# A minibinder against a DUF2238 membrane protein

The binder covers a largely helical, hydrophobic surface, edged with charged side chains, on a DUF2238 membrane protein from Thermotogae. The structures and outcomes described here are all computed, and no binding was measured.

Target sequence: MTARDVLTILGAYARSFGESLVDKPTINKSILSNNIKFYKTLKWINILASFLLFVPVFGSIRDFNLPHMVGYLIMASFGYSTWIFQGITGVPIYEETRFLTLLHLTLHSFFGIWLEFYNNFPLFDGFLHCFGGFWGGFSLFPFIFGSAIAWSNLPPKAVAWKVWLSGMSIVNMIGVFWEIGEFISDKIFGGYPGYRMAQESLDDTMLDLIFNNFGATIGILLFWWYLKRSKDINTFVRDMGNKLGEFFVKEKELLRR

Starting binder sequence: SLLKLFYFNLKLYLFVLEDMGFEIPEDIIDNPDGEESEKLRDSGNPFYAFAFIFIDIFRFFKS

Predicted starting complex, target first:
Amino acid sequence: MTARDVLTILGAYARSFGESLVDKPTINKSILSNNIKFYKTLKWINILASFLLFVPVFGSIRDFNLPHMVGYLIMASFGYSTWIFQGITGVPIYEETRFLTLLHLTLHSFFGIWLEFYNNFPLFDGFLHCFGGFWGGFSLFPFIFGSAIAWSNLPPKAVAWKVWLSGMSIVNMIGVFWEIGEFISDKIFGGYPGYRMAQESLDDTMLDLIFNNFGATIGILLFWWYLKRSKDINTFVRDMGNKLGEFFVKEKELLRR
Amino acid sequence: SLLKLFYFNLKLYLFVLEDMGFEIPEDIIDNPDGEESEKLRDSGNPFYAFAFIFIDIFRFFKS
């Protein structure tokens, strides 16, 4: 990763996050409610939550705990991922997607590791993988459905099953990639005092992926339920697919210069 | 192994794309830089874009 790549990411972040701070929304970017006040409230919850992820970072600096400091900083940085994505691609994102991203990170980093919920609640790890799958399914489905509507010649009813199946395959590929990341983390930091091993056995890894699938199915079904009940959600999701396609065409043209 | 599970899901994803009516070269995983594949990369279709991202990830970890 070059210094120019870092500056591009920071610029995209500044553009998107800064717009959230000063934006006077005229368009409701929420799935759960037609009330613009709900969207505004959720937006500010997300802004504040992004700062909350830094509390464990400062705690680990105080304690001189390098593996925790690195882990918390990575998680806090991922808290801005949806703003960075939107700033780079221009693709509209539901505020609930941002909320679920931040909630997952807060549950993992703040509650799981810093407040030791992983250690004190035996079912917390399973719950969090189920929630992570839910996040993936609920957040991924609108991109896949919108892309299918914009780029296939199939009517919406004909694509639904195919969108579900392609969505699940993507969630599984991301899930496997995440488990590989845990394996690498354990190899790097496994000998450091106080480090909590992320992968205890192959059975744990397989069970985590099973929980991911269960959660993702619930997330996809829930989003589909909202999709069937709202014409506004259909329009928004189609715009997501169009904007994503536009980004990939524009990126290729820029690289050819 | 985890890599085999990744590969299975990649194949499933590609199968669903083909079932949607999108053309998938039979050698898309083994020859992702071929002329036919390059046209798919340039199409702007997000499904092809993600397919090549996951193919690149798979080939990186297979190596």

The binder has 63 residues in three helices, and every mutation is made in it. Residues numbered above 63 belong to the target, as do any others marked as such. Each mutant is built from and compared with the incumbent, the best design so far.

1. Phe6 in helix 1 rests on the target's Met173 and Val176, while Arg41 in helix 2 lies near the like-charged Lys252. What do F6Y and R41I do?

Prediction: The mutant is about as good a predicted binder as the starting design, which stays. Tyr6 keeps both contacts, and Ile41 only grazes Lys252. Removing the apparent repulsion brings no evident gain, perhaps because it costs little.

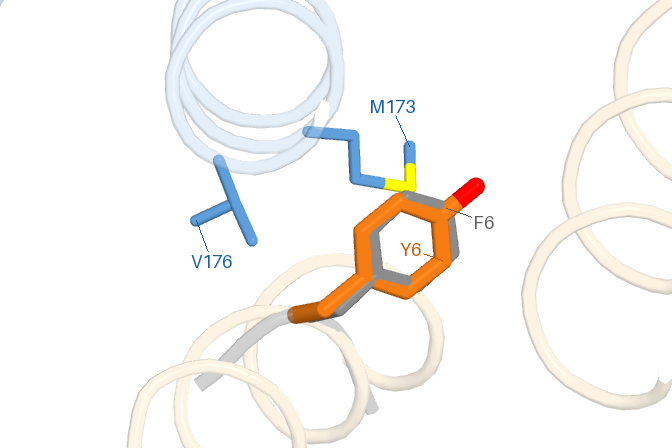
F6Y beside target Met173 and Val176, with the old side chain gray, the new one orange and target residues blue. Dashes in these pictures mark polar contacts in a single prediction; the description keeps to bonds found in a majority of the models.

2. Leu5 in helix 1 touches Val176, and Phe61 in helix 3 touches Phe177 and Ile180. How do the smaller side chains of L5V and F61I fare?

Prediction: Predicted binding is essentially unchanged, and neither mutation is kept. Val5 retains Val176 and adds Met206, as does binder Leu2, while Ile61 holds only Ile180. The gains and losses in packing may cancel.

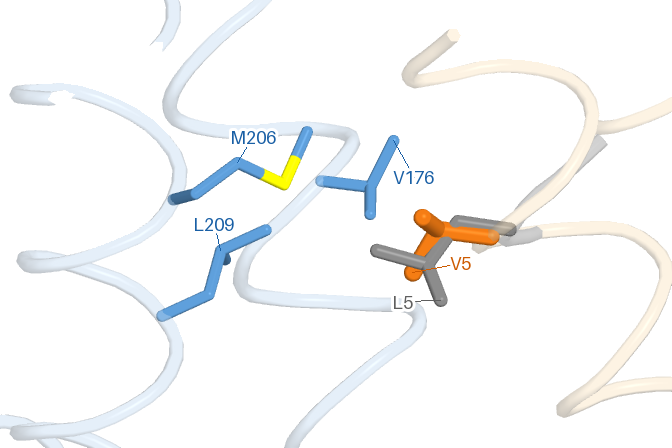
L5V with target Val176, Met206 and Leu209.

3. Phe6 contacts Met173 and Val176, and Phe54 in helix 3 lies against Ile170 and Met173. What follows from pairing F6Y with F54V?

Prediction: This is neither a better nor a poorer predicted binder, so the incumbent stands. Tyr6 keeps its partners. Val54 touches only Met173, but binder Phe50 trades Leu244 for Ile170, which may make up for the missing ring.

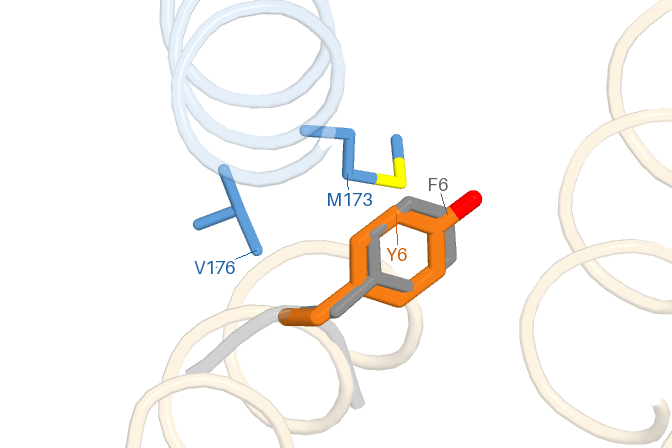
F6Y against target Met173 and Val176.

4. Asn45, in the loop before helix 3, leans on Trp151, and Phe54 covers Ile170 and Met173. What is the effect of N45I with F54W?

Prediction: A far poorer predicted binder results, and it is dropped. It has no reliable placement on the target, so new contacts cannot be read. Tryptophan may crowd the interface, or branched isoleucine may distort the turn into helix 3.

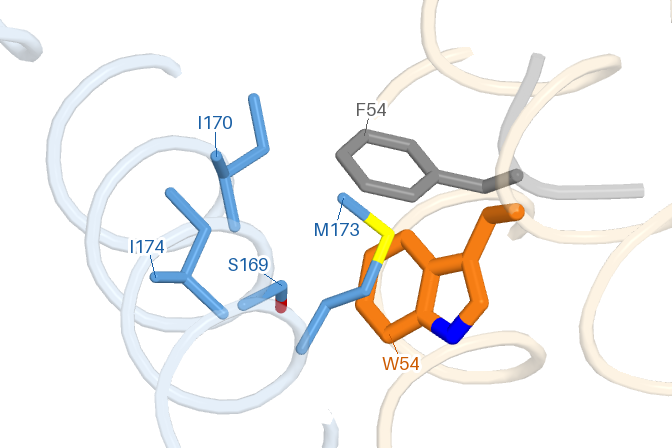
F54W near target Ser169, Ile170, Met173 and Ile174.

5. Leu2 in helix 1 touches Thr205. Pro46, at the start of helix 3, nestles among Ser147, Trp151, Leu244, Gly245 and Phe248. What happens with L2M and P46E?

Prediction: The mutant is a much poorer predicted binder, with no dependable bound structure, and is discarded. Methionine is a mild replacement for leucine, so suspicion falls on glutamate, which would bury a charge in a mostly nonpolar pocket.

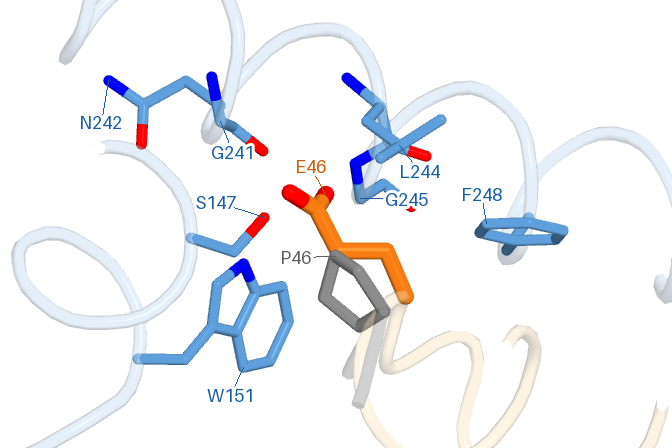
P46E, overlaid on the earlier design's pose, among target Ser147, Trp151, Leu244, Gly245 and Phe248.

6. Arg41 sits near Lys252, and Phe54 meets Ile170 and Met173. How does R41L combine with F54Y?

Prediction: The incumbent remains, as this is a far poorer predicted binder whose position is uncertain. Since isoleucine was tolerated at 41, tyrosine is the likelier cause. Its hydroxyl may lack room or a hydrogen-bond partner here.

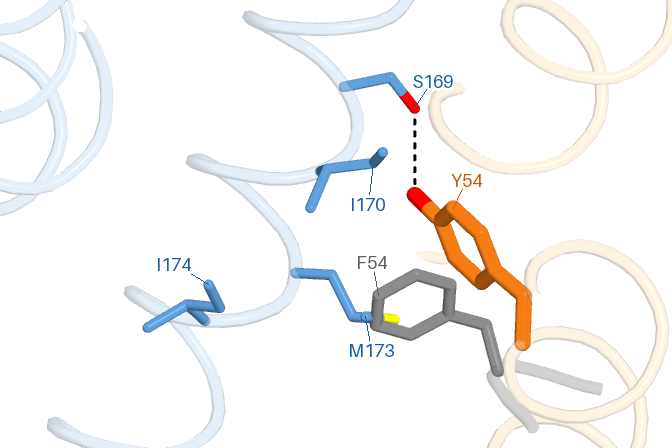
F54Y near target Ser169, Ile170, Met173 and Ile174.

7. Leu12 in helix 1 rests against Ser169, and Asp42 in helix 2 forms a salt bridge with Arg256. What comes of L12E and D42N?

Prediction: The pair makes a much poorer predicted binder and is set aside. No trustworthy complex emerges. Glu12 puts a charge at a packing position and Asn42 cannot form a salt bridge, so either could be responsible.

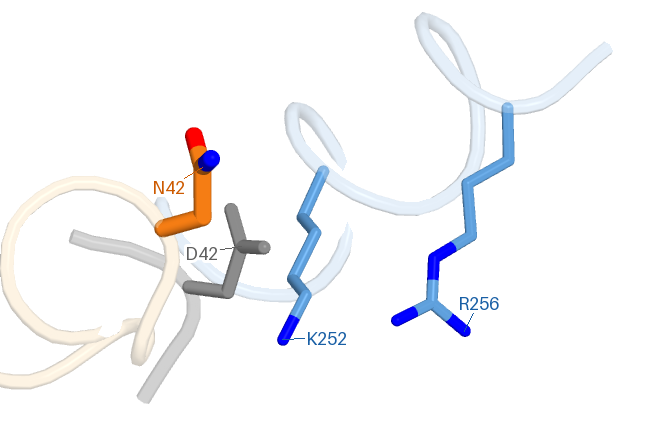
D42N with target Lys252 and Arg256.

8. Asp19 in helix 1 pairs with the charge of Lys162. Loop residue Gly44 just brushes Trp151, Gly245, Phe248 and Val249. What do D19S and G44A change?

Prediction: This is a poorer predicted binder, and it is not kept. Ala44 packs against Val249 and binder Asp42 gains a backbone hydrogen bond to Lys252, but Ser19 hardly reaches Lys162. The lost salt bridge may outweigh these gains, or the loop may need glycine's flexibility.

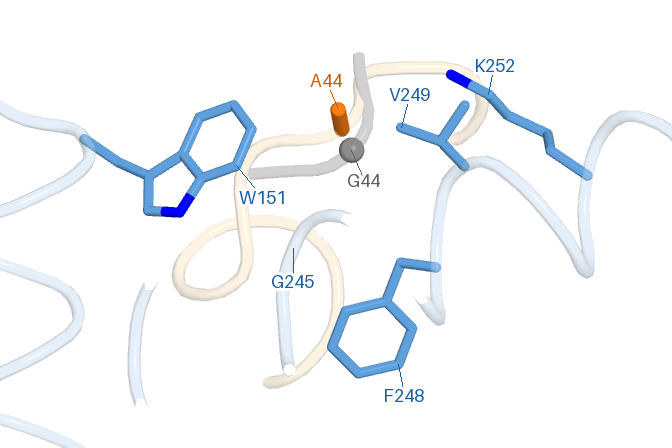
G44A among target Trp151, Gly245, Phe248, Val249 and Lys252.

9. In helix 3, Ala49 touches Phe248, and Phe54 touches Ile170 and Met173. Where do A49R and F54V lead?

Prediction: The mutant is a better predicted binder and becomes the incumbent, with both mutations. Arg49 still lies against Phe248 and adds a salt bridge to Glu251. Val54 keeps Met173, while binder Phe50 again moves onto Ile170. F54V brought no gain alongside F6Y, so the arginine probably matters more, its long chain combining packing with charge pairing.

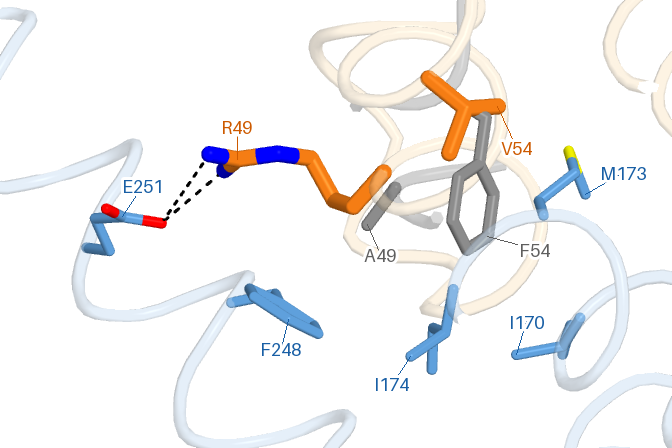
F54V and A49R with target Ile170, Met173, Ile174, Phe248 and Glu251.

10. Asp42 now lies against Lys252, while Arg49 engages Phe248 and Glu251. How does the design respond to D42K and R49S?

Prediction: It becomes a far poorer predicted binder, and the incumbent is retained. Ser49 touches Phe248 but loses the salt bridge, and Lys42 makes only glancing contact with Lys252 and Arg256. Both mutations spoil the match of charges, and both may contribute.

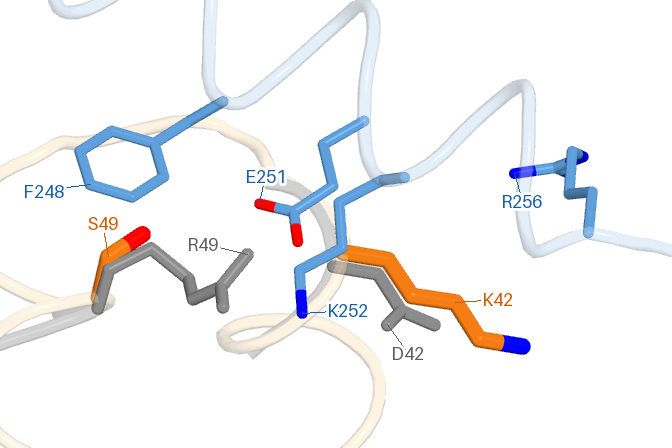
D42K and R49S with target Phe248, Glu251, Lys252 and Arg256.

11. Phe22, in the loop after helix 1, covers Trp151 and Ser152, and Pro46 fills the pocket between Trp151 and Phe248. What is the result of F22L with P46V?

Prediction: Rejected as a much poorer predicted binder, the mutant has no convincing docked position. Both replacements are hydrophobic, so shape seems to matter here: the flat ring at 22, proline's compact rigidity at 46, or both.

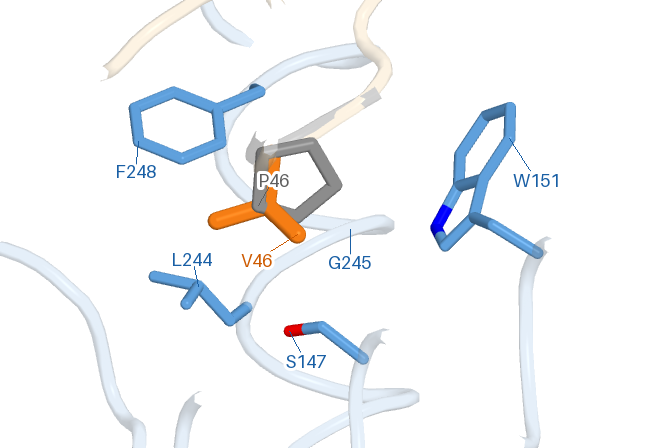
P46V, overlaid on the earlier design's pose, among target Ser147, Trp151, Leu244, Gly245 and Phe248.

12. Asn9 in helix 1 touches Ser169 and hydrogen-bonds to Asn172. Phe47 in helix 3 sits on Ile144, Ser147 and Ala148. What about N9I and F47M?

Prediction: These give a far poorer predicted binder that cannot be placed reliably, and neither is kept. Isoleucine cannot make the side-chain hydrogen bond, and flexible methionine may cover the patch less well than a ring. Their effects cannot be separated.

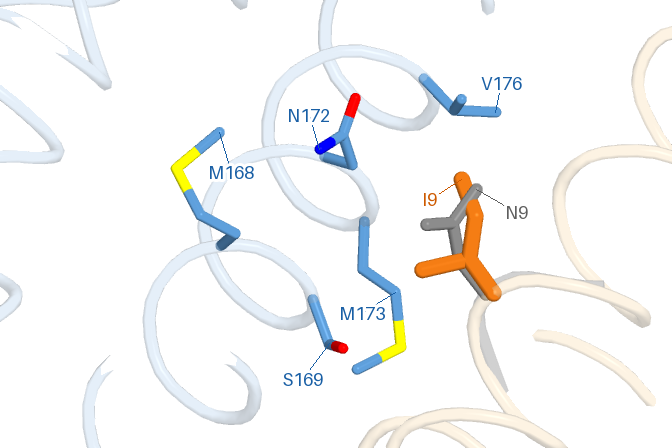
N9I near target Met168, Ser169, Asn172, Met173 and Val176.

13. In helix 1, Leu5 contacts Val176, and Leu10 now only skims Met173. How do L5F and L10Y perform?

Prediction: Together they make a better predicted binder, which takes over as the incumbent. Phe5 spans Asn172, Val176 and Leu209, and Tyr10 settles against Met173. In helix 3, Asp56 reaches the target's Met1 and Phe60 reaches its Thr2 and Ala3, while Val54 leaves Met173 and Phe61 leaves Phe177. The larger rings probably fill the interface more fully, though neither is tested alone.

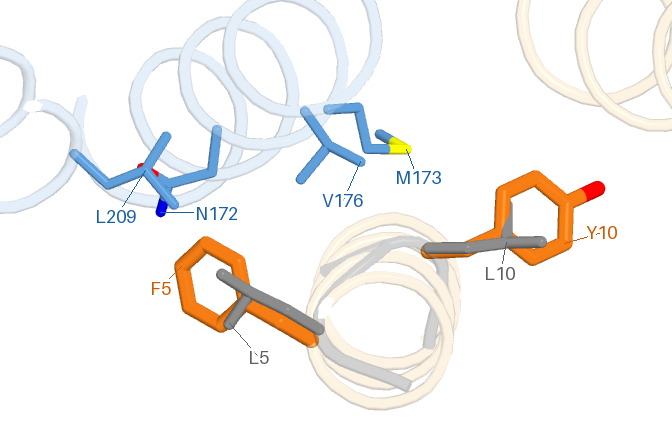
L5F and L10Y with target Asn172, Met173, Val176 and Leu209.

14. Asp42 now forms a salt bridge with Lys252, and Asn45 rests on Trp151. What happens under D42E and N45W?

Prediction: The outcome is a much poorer predicted binder, so the incumbent holds. Trp45 contacts Trp151 and hydrogen-bonds to Ser147, but the binder shifts. Glu42 loses the bridge and merely grazes Lys250, Pro46 leaves Trp151 and Gly245, and Phe47 leaves Ala148. The bulky tryptophan may be displacing its neighbors, although the longer acid could share the blame.

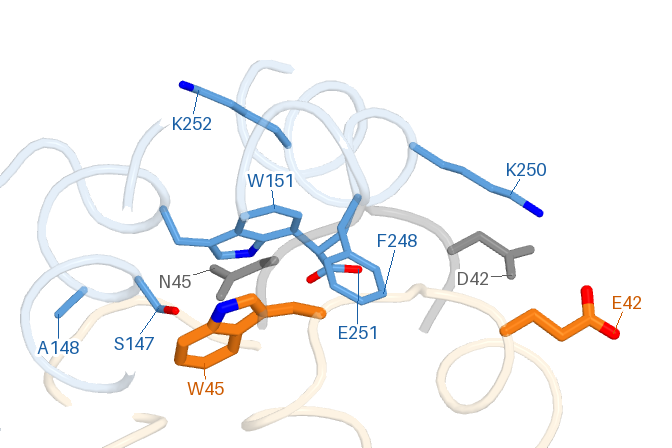
N45W and D42E with target Ser147, Ala148, Trp151, Phe248, Lys250, Glu251 and Lys252.

15. Pro46 occupies its pocket by Trp151 and Phe248, while Phe50 in helix 3 lies on Ile170 and Met173. What do P46N and F50W bring?

Prediction: They yield a far poorer predicted binder with no well-defined complex, and are dropped. Asparagine is polar and lacks proline's ring, and tryptophan may be too large. Every Pro46 replacement has fared badly, though always alongside another mutation.

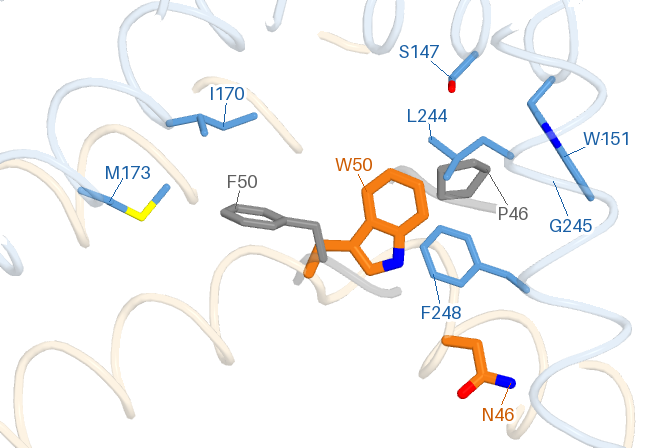
P46N and F50W, overlaid on the earlier design's pose, with target residues including Trp151, Ile170, Met173 and Phe248.

16. Tyr13 in helix 1 stretches across Ser166, Ile170 and Met173, whereas Val54 has no persistent target contact. How do Y13T and V54F turn out?

Prediction: This is a much poorer predicted binder, uncertainly placed and not adopted. Threonine is probably too short to cover tyrosine's patch. Phe54 was acceptable in the starting design, although it might fit less well after the intervening mutations.

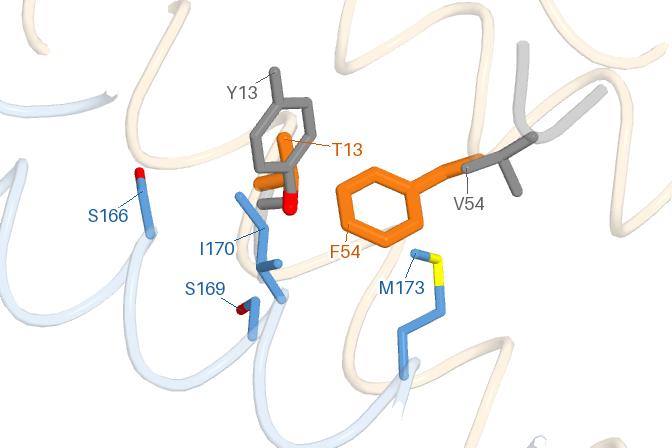
Y13T and V54F with target Ser166, Ser169, Ile170 and Met173.

The best design is mutant 13, which carries L5F, L10Y, A49R and F54V. It is a far better predicted binder than the starting design, and its interface is modelled with confidence.

Final binder sequence: SLLKFFYFNYKLYLFVLEDMGFEIPEDIIDNPDGEESEKLRDSGNPFYRFAFIVIDIFRFFKS

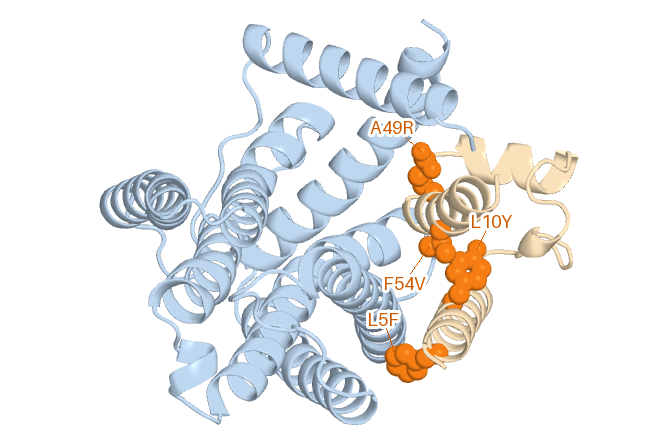
The final complex, with the target pale blue, the binder pale orange and the side chains that differ from the start as orange spheres.

What does this target want from a binder? Because the mutations came in pairs, preferences at single positions are inferences. Along the target helix bearing Ile170, Met173 and Val176, the predictions favor aromatic side chains at binder positions 5, 6, 10, 13 and 50, with Asn9 supplying a hydrogen bond to Asn172. Valine suffices at 54. Around the target's Trp151 and Phe248, they favor keeping Pro46 in its pocket, flanked by Phe22, Phe47 and a compact Asn45.

At the edges, the predictions favor opposite charges: binder Asp19 facing Lys162, Asp42 facing Lys252, and Arg49 facing Glu251. They argue against breaking those pairs, replacing Pro46, shrinking Tyr13, or putting a charge at 12, tryptophan at 45, 50 or 54, or tyrosine at 54.